The target is a bacterial protein containing a colicin D immunity protein domain: MTKREQLYYLLEAFKRGEYDIPTFCEAYQDVFYPDIPYDELTHSELAVFDALGEVVARFSPHEDDFKACPGFYRTAKEIEAAIQKASSDLSKQS

The starting design is a 92-residue minibinder: GPRRARRRVTIYAPDGRVIEVVGEQTENPNVLEVTLPDGTVLDLVRDYPPGRPPRLIVRRLARLRSPITPAILRAAANPDYFDWDEEVEDAQ

Computed backbone of the complex, before any changes:
Amino acid sequence: MTKREQLYYLLEAFKRGEYDIPTFCEAYQDVFYPDIPYDELTHSELAVFDALGEVVARFSPHEDDFKACPGFYRTAKEIEAAIQKASSDLSKQS
Amino acid sequence: GPRRARRRVTIYAPDGRVIEVVGEQTENPNVLEVTLPDGTVLDLVRDYPPGRPPRLIVRRLARLRSPITPAILRAAANPDYFDWDEEVEDAQ
């Protein structure tokens, strides 16, 4: 599977309930980073996947992280919202 | 097993701070595994967007449970620029 196919697969698998938030965040980062697939993605797709990558990379389930570095980490609710926004944005580009 | 090579990344933050981070080279030349002084572990990723300068990405922050130095995290996530040094060698 290409990286592009893997990214779309992860979004669909999350929608089907196959991933919890922490597992999705780790899998997403492993696919998208390193070696971001600039040659596989349109500029519009890249903008969506890059924005999602920034959010998932900052996910923490640990309250101490939020206390130590205010405004830096992202909650599970923020991750879920970002996934739904990414899926919505991608569906509008076709 | 074999000892990993180490690399230094110098981060130039927008507030004028210069922060040096040393990490262990992974099998990917653009990925370092970094252990901060407080024991926090993260990855630094060097990314090459087409037609733009290289950028630094902080990855896997969520695997860490210890408090971390906010200035280092913020600088690494949003540097003015950075130097990704060649392998760090012991002096002879």

The site on the target includes an acidic and polar helical face (Glu26, Gln29, Asp30), a stretch from Tyr33 to Tyr38, the helical Asp50, and a region of helices and loops from Ala57 to Tyr73. Every structure and effect described here is computed by modelling, and none is measured. Each design makes substitutions in the working design, which is the best so far and initially the starting sequence.

Q: What does D47M do in the binder's fourth strand?

A: It brings a large predicted loss. Asp47 packs against target Ile36 and Tyr38 and hydrogen-bonds to the tyrosine, whereas with methionine the binder cannot be placed reliably at all. A longer, uncharged side chain seems a poor replacement, and the working design stays as it is.

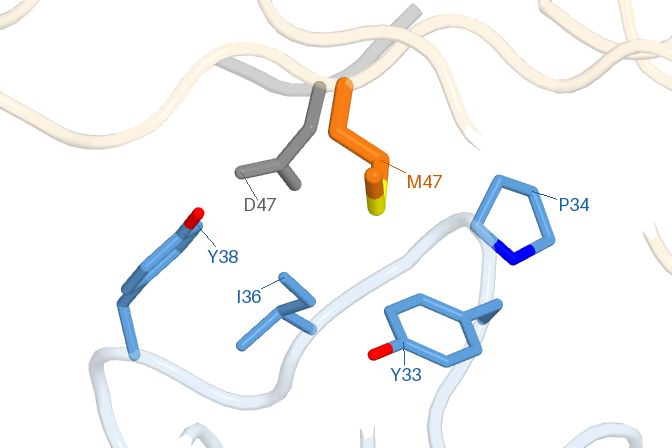
D47M beside target Tyr33, Pro34, Ile36 and Tyr38, with the old side chain gray, the new one orange and target residues blue. The close-ups each come from a single predicted structure, whose polar contacts are dashed; the discussion ignores those that don't recur across predictions.

Q: How does D47S fare at the same position?

A: The modelled interface deteriorates, so Asp47 stays. Serine keeps the hydrogen bond to target Tyr38 but gives up the packing on Ile36 and Tyr38. Binder Arg55 gains a salt bridge to target Glu54, yet this does not compensate. The hydrogen bond alone is apparently not enough.

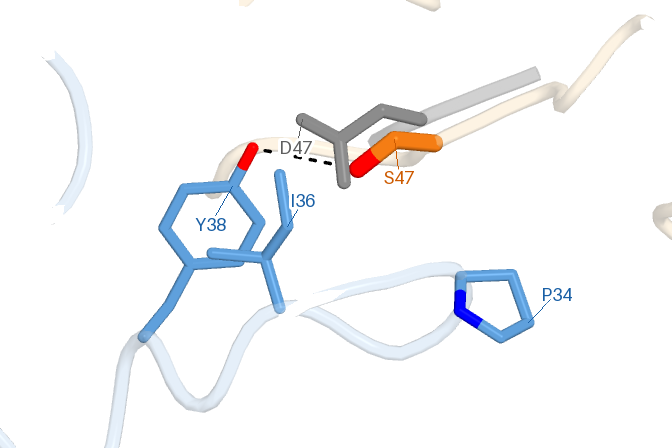
D47S with target Pro34, Ile36 and Tyr38.

Q: What about L61S, in the loop after the fifth strand?

A: Computed binding goes down, and leucine is retained. Leu61 rests against target Phe72 and Tyr73, while serine finds no lasting contact. Binder Arg59 also leaves target Tyr33. A small polar group probably cannot cover those aromatic rings as leucine does.

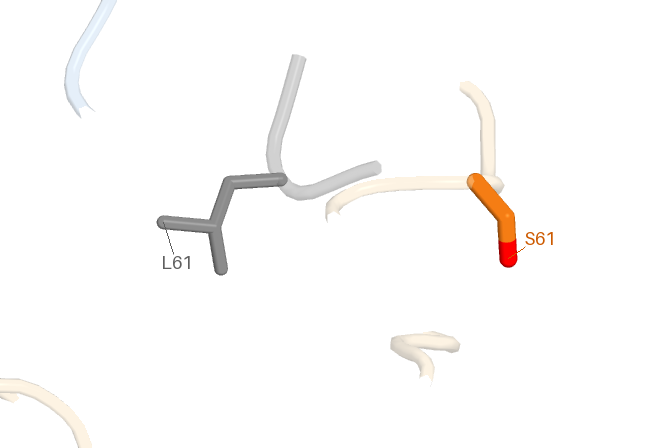
L61S, with the old binder overlaid on the new pose and no target residue near enough to draw.

Q: Further along that loop, what comes of L64D?

A: Predicted binding hardly moves, and the substitution is set aside. Leu64 only grazes target Asp65, and aspartate makes no persistent contact, so there seems little to lose.

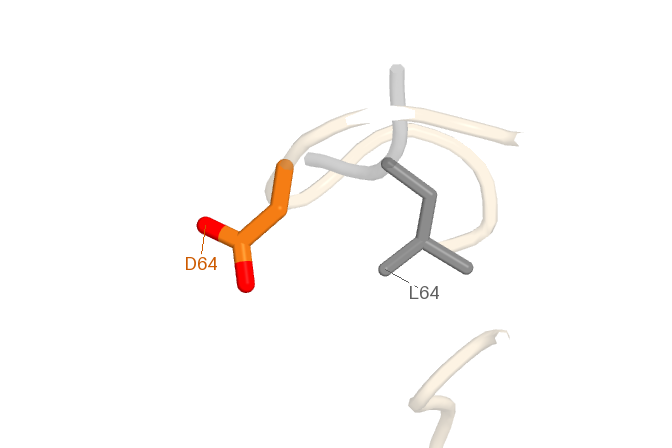
L64D, with no target residue near enough to draw.

Q: What follows from the charge reversal R74E in the binder's first helix?

A: The modelled interface is about as good as before. Arg74 packs on target Cys69 and hydrogen-bonds to the backbone of target Pro70, and glutamate does neither. Binder Leu61 leaves target Tyr73 for packing and a backbone hydrogen bond with Ala57, binder Ala62 meets target Ser60, and binder Ala77 leaves target Phe72. These shifts may cancel out. Arg74 stays.

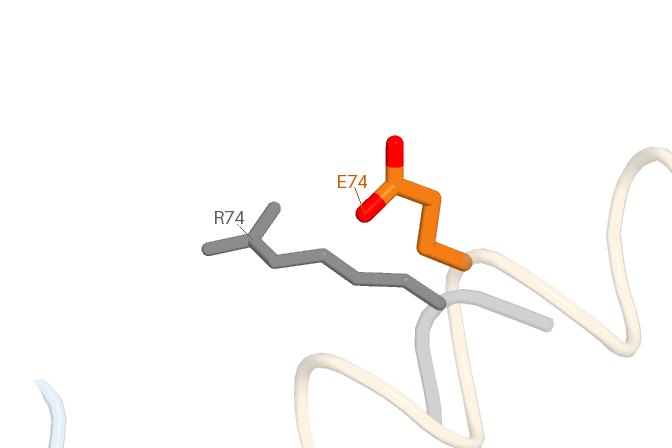
R74E, with the old binder overlaid on the new pose and no target residue within drawing range.

Q: In the fifth strand, what is the effect of R59K?

A: There is no real predicted gain or loss, so arginine remains. Arg59 packs on target Gln29 and Tyr33 and hydrogen-bonds to the Tyr33 backbone. Lysine preserves the packing, bonds to the Gln29 backbone instead and forms a salt bridge with target Asp30. One long, positive side chain appears able to stand in for another.

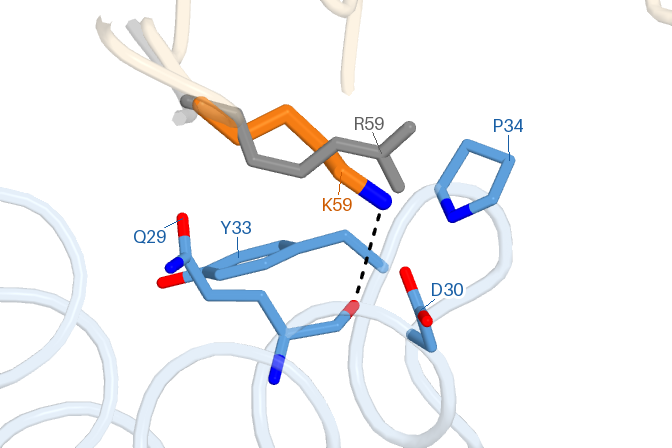
R59K among target Gln29, Asp30, Tyr33 and Pro34.

Q: What happens with A62V, in the adjoining loop?

A: Computed binding stays level, and valine is not adopted. Neither residue holds a contact with the target, so the extra hydrophobic bulk presumably has nothing to bury against.

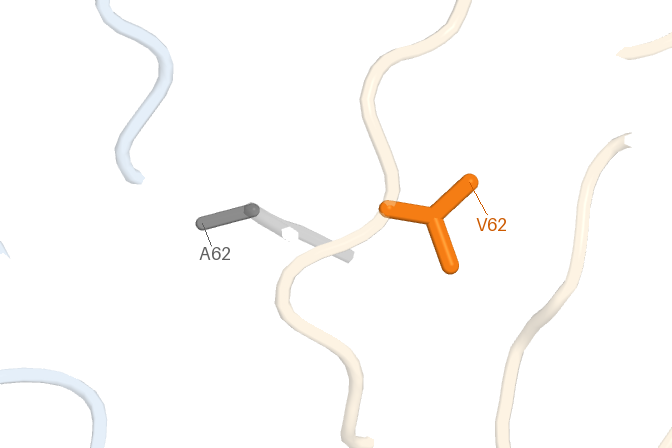
A62V, with the old binder overlaid on the new pose and no target residue close enough to show.

Q: Back in the fifth strand, how does R59Q compare?

A: Predicted binding is essentially unchanged. Glutamine keeps the packing on target Tyr33 while losing the Gln29 contact and the backbone hydrogen bond. The positive charge therefore looks dispensable in this setting, though the working design keeps Arg59.

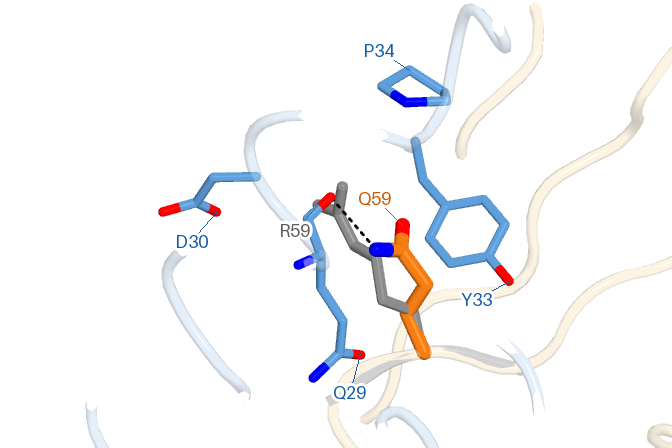
R59Q with target Gln29, Asp30, Tyr33 and Pro34.

Q: And the shorter amide, R59N?

A: The modelled interface holds steady, and asparagine is passed over. It too packs only on target Tyr33, and binder Arg60 loses its salt bridge to target Glu26. Lysine, glutamine and asparagine all preserve the Tyr33 contact, which may be why all are tolerated.

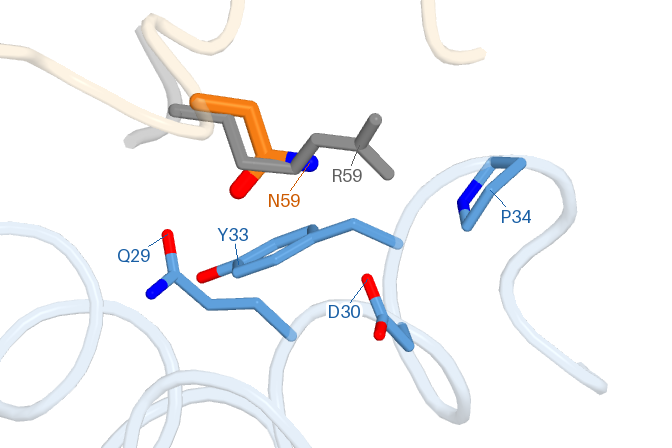
R59N beside target Gln29, Asp30, Tyr33 and Pro34.

Q: What does Y48M do in the loop after the fourth strand?

A: It leaves computed binding much the same and is not kept. Tyrosine and methionine both merely brush target Tyr38, suggesting that this side chain contributes little despite sitting next to binder Asp47.

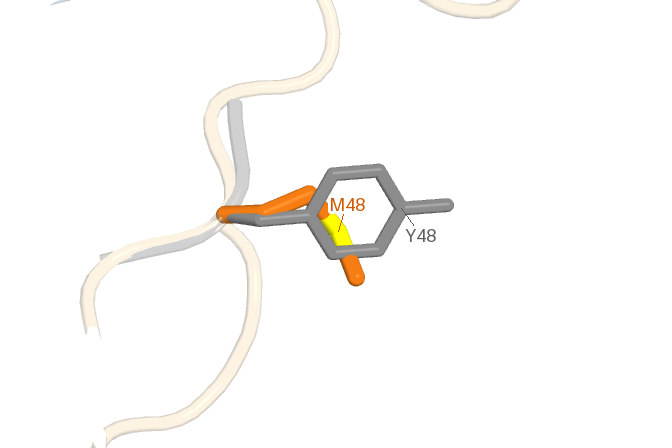
Y48M, with no target residue near enough to draw.

Q: Within the fourth strand, what comes of V45I?

A: This substitution is predicted to boost binding and enters the working design. Val45 packs on target Pro34, and isoleucine reaches Tyr33 as well. Binder Arg63 also comes to rest on target Asp65. The added carbon plausibly fills space against the two rings while keeping the branched shape that suits a strand.

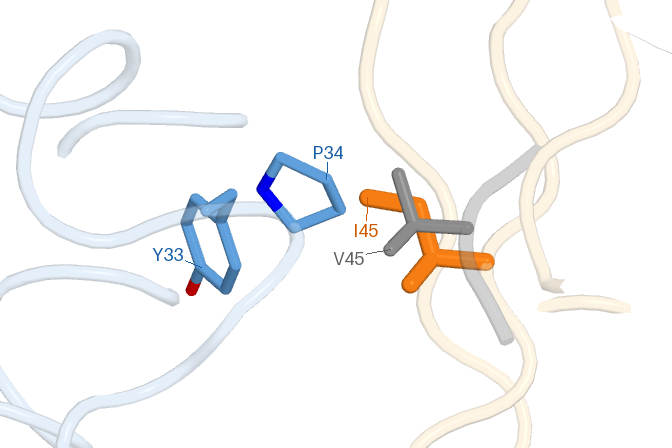
V45I against target Tyr33 and Pro34.

Q: With Ile45 in place, how does D47N fare?

A: Computed binding goes down sharply, so Asp47 stays. Aspartate packs on and hydrogen-bonds to target Tyr38, but asparagine yields no trustworthy model of the complex. Since the two are nearly the same shape, the negative charge, which methionine and serine also lack, may be important. The contacts do not explain why serine costs less.

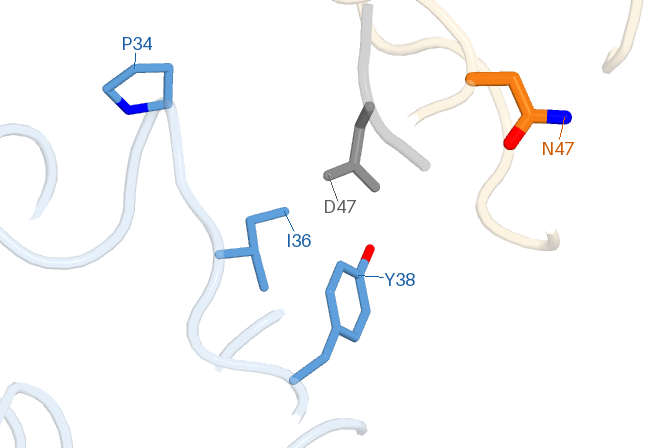
D47N, overlaid on the earlier design's pose, with target Pro34, Ile36 and Tyr38.

Q: In the first helix, what is the result of L73Q?

A: The prediction shows no appreciable change, and leucine stays. Glutamine packs on target Phe72 just as leucine does, so a polar tip seems acceptable. Binder Pro70 also gains Phe72, while binder Arg74 loses its contacts with target Cys69 and Pro70, and binder Arg63 leaves target Asp65.

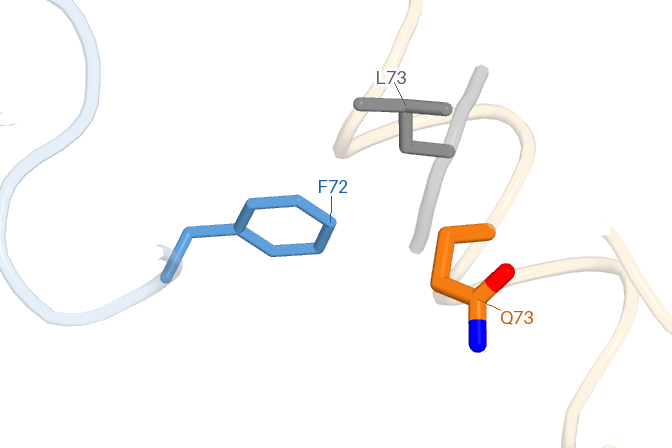
L73Q with target Phe72, the old binder overlaid on the new pose.

Q: What happens when the loop substitution R65P is combined with L73M?

A: The modelled interface improves, and both are carried forward. Binder Arg65 has a hydrogen bond to target His62 and a salt bridge to Asp64; proline packs against both instead and may stiffen the loop. Methionine keeps leucine's contact with target Phe72 and adds Ala57.

Nearby, binder Pro70 gains target Phe72 and Tyr73, binder Arg74 trades target Cys69 and Pro70 for Phe72, and binder Arg63 leaves target Asp65. Fuller packing around the aromatic pair could contribute, but neither substitution is tested alone, so neither can take the credit.

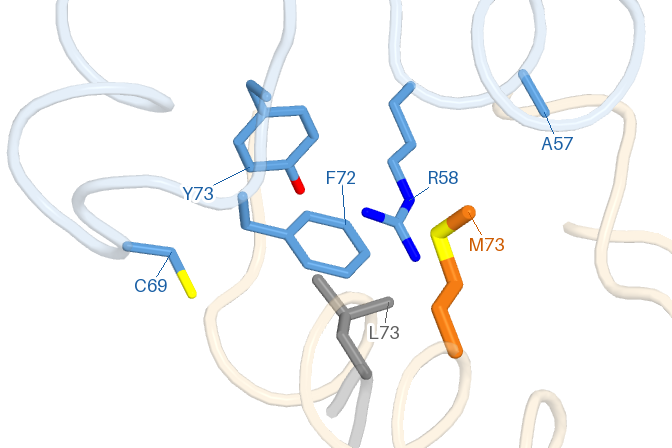
L73M with target Ala57, Arg58, Cys69, Phe72 and Tyr73.

Q: In the same helix, what does P70N bring?

A: A predicted gain, and Asn70 joins the working design. Binder Pro70 packs on target Cys69, Phe72 and Tyr73. Asparagine gives up Phe72 but keeps the others and hydrogen-bonds to Tyr73, a polar interaction that proline's side chain cannot offer and a possible source of the gain.

Other contacts shift too. Binder Arg74 regains target Cys69, binder Ala77 meets target Phe72, and binder Met73 leaves target Ala57. Binder Arg59 moves its packing from target Tyr33 to Asp30.

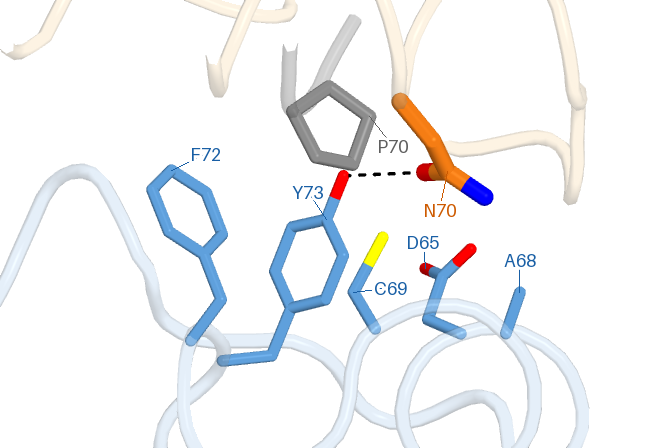
P70N among target Asp65, Ala68, Cys69, Phe72 and Tyr73.

Q: Returning to the loop, what does L64G do?

A: Computed binding is about the same, and glycine is not taken up. Leu64 now skims target His62, while glycine has no stable contact, and binder Pro65 loses its packing on that histidine. As with aspartate, removing the leucine seems to cost little.

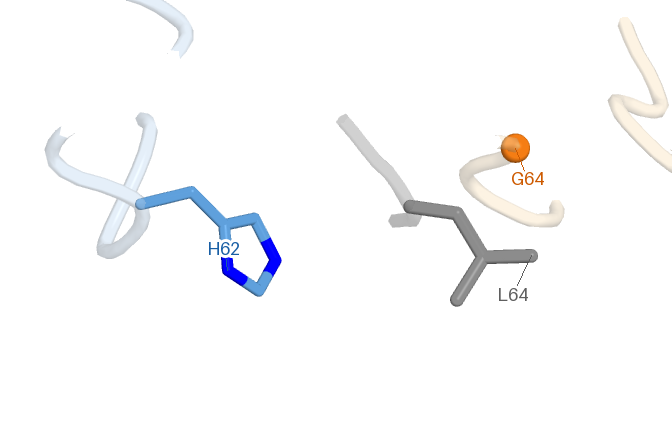
L64G near target His62.

Q: How does R59A fare in the current working design?

A: It is predicted to diminish binding, so Arg59 stays. By now the arginine forms salt bridges with target Glu26 and Asp30, hydrogen-bonds to the Glu26 backbone and packs on Gln29 and Asp30. Alanine scarcely reaches Gln29 and Tyr33, and binder Arg60 loses a salt bridge to target Asp65. New packing of binder Asp47 on target Ile36 and binder Arg63 on target Tyr73 does not make up for this.

Alanine may simply be too short. The neutral amides were tolerated in an earlier setting, so the loss cannot be pinned on charge alone.

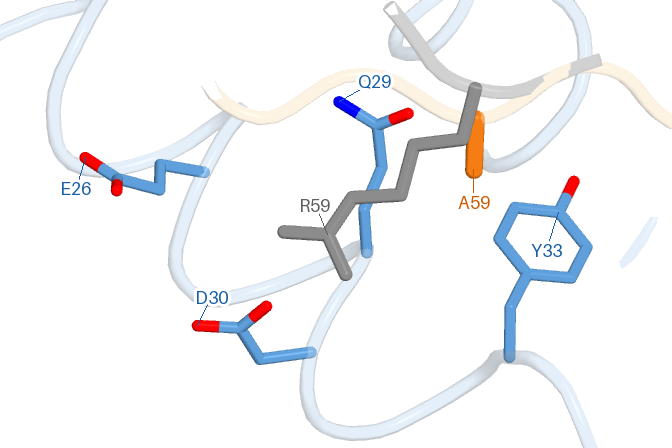
R59A with target Glu26, Gln29, Asp30 and Tyr33.

Q: What is the effect of L64Q in the loop?

A: Computed binding goes up, and Gln64 is carried forward. Like leucine, glutamine makes only glancing contact with target His62, so its own contacts do not explain the result. Binder Arg60 gains a hydrogen bond to the backbone of target Phe59, which hints at an indirect effect on the loop.

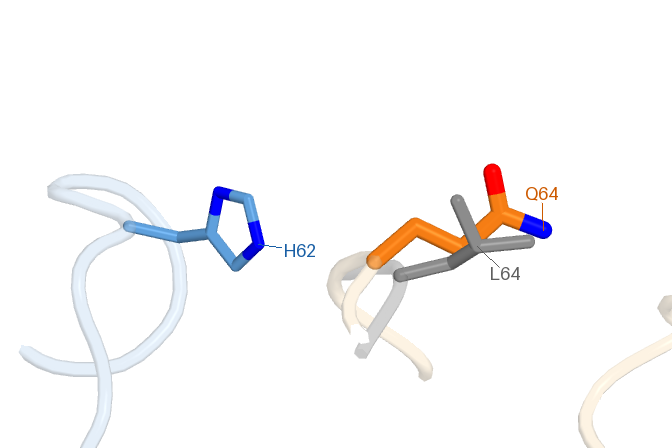
L64Q near target His62.

Q: In the loop after the fourth strand, what comes of P49V?

A: The modelled interface deteriorates, and proline is retained. Pro49 packs on target Tyr38, which valine hardly meets, and binder Arg55 loses its hydrogen bond to the same tyrosine. Binder Arg63 exchanges a salt bridge with target Glu26 for a hydrogen bond to the backbone of target Phe59. Proline's rigid ring probably both fits against Tyr38 and holds the loop in shape.

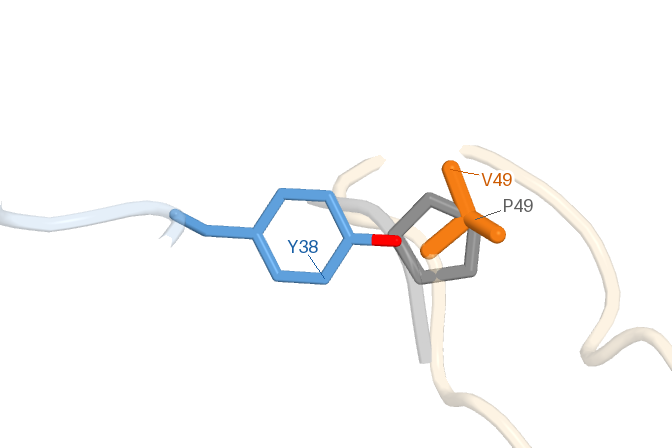
P49V beside target Tyr38.

The best design overall carries V45I, L64Q, R65P, P70N and L73M. It shows a large predicted gain over the start, and its interface is modelled with confidence.

Its sequence is: GPRRARRRVTIYAPDGRVIEVVGEQTENPNVLEVTLPDGTVLDLIRDYPPGRPPRLIVRRLARQPSPITNAIMRAAANPDYFDWDEEVEDAQ

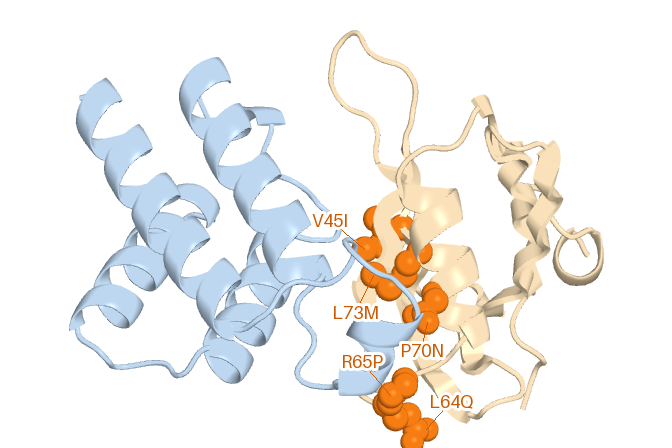
The whole final complex, with the target pale blue, the binder pale orange and side chains that differ from the start as orange spheres.

The predictions favor a binder that surrounds target Tyr38 with Asp47, Pro49, Pro50 and Arg55, the last also pairing with target Asp50. Aspartate at 47 looks the least replaceable. Target Tyr33 and Pro34 suit branched hydrophobic side chains such as binder Val31, Ile45 and Ile57, while binder Asn28 hydrogen-bonds to target Asp35. The acidic face at Glu26 and Asp30 accommodates binder Arg59 and Arg63, although position 59 may need reach more than charge.

Around target Phe72 and Tyr73, the predictions favor binder Asn70 for hydrogen bonding and Met73 for packing, the latter supported only together with Pro65 against target His62 and Asp64. Glutamine is preferred at binder position 64 for reasons that remain unclear, and positions 48, 62 and 74 tolerate the substitutions tried. The modelled results argue against removing the carboxylate at binder position 47, replacing Pro49 with valine, cutting Arg59 back to alanine, or putting serine in place of Leu61.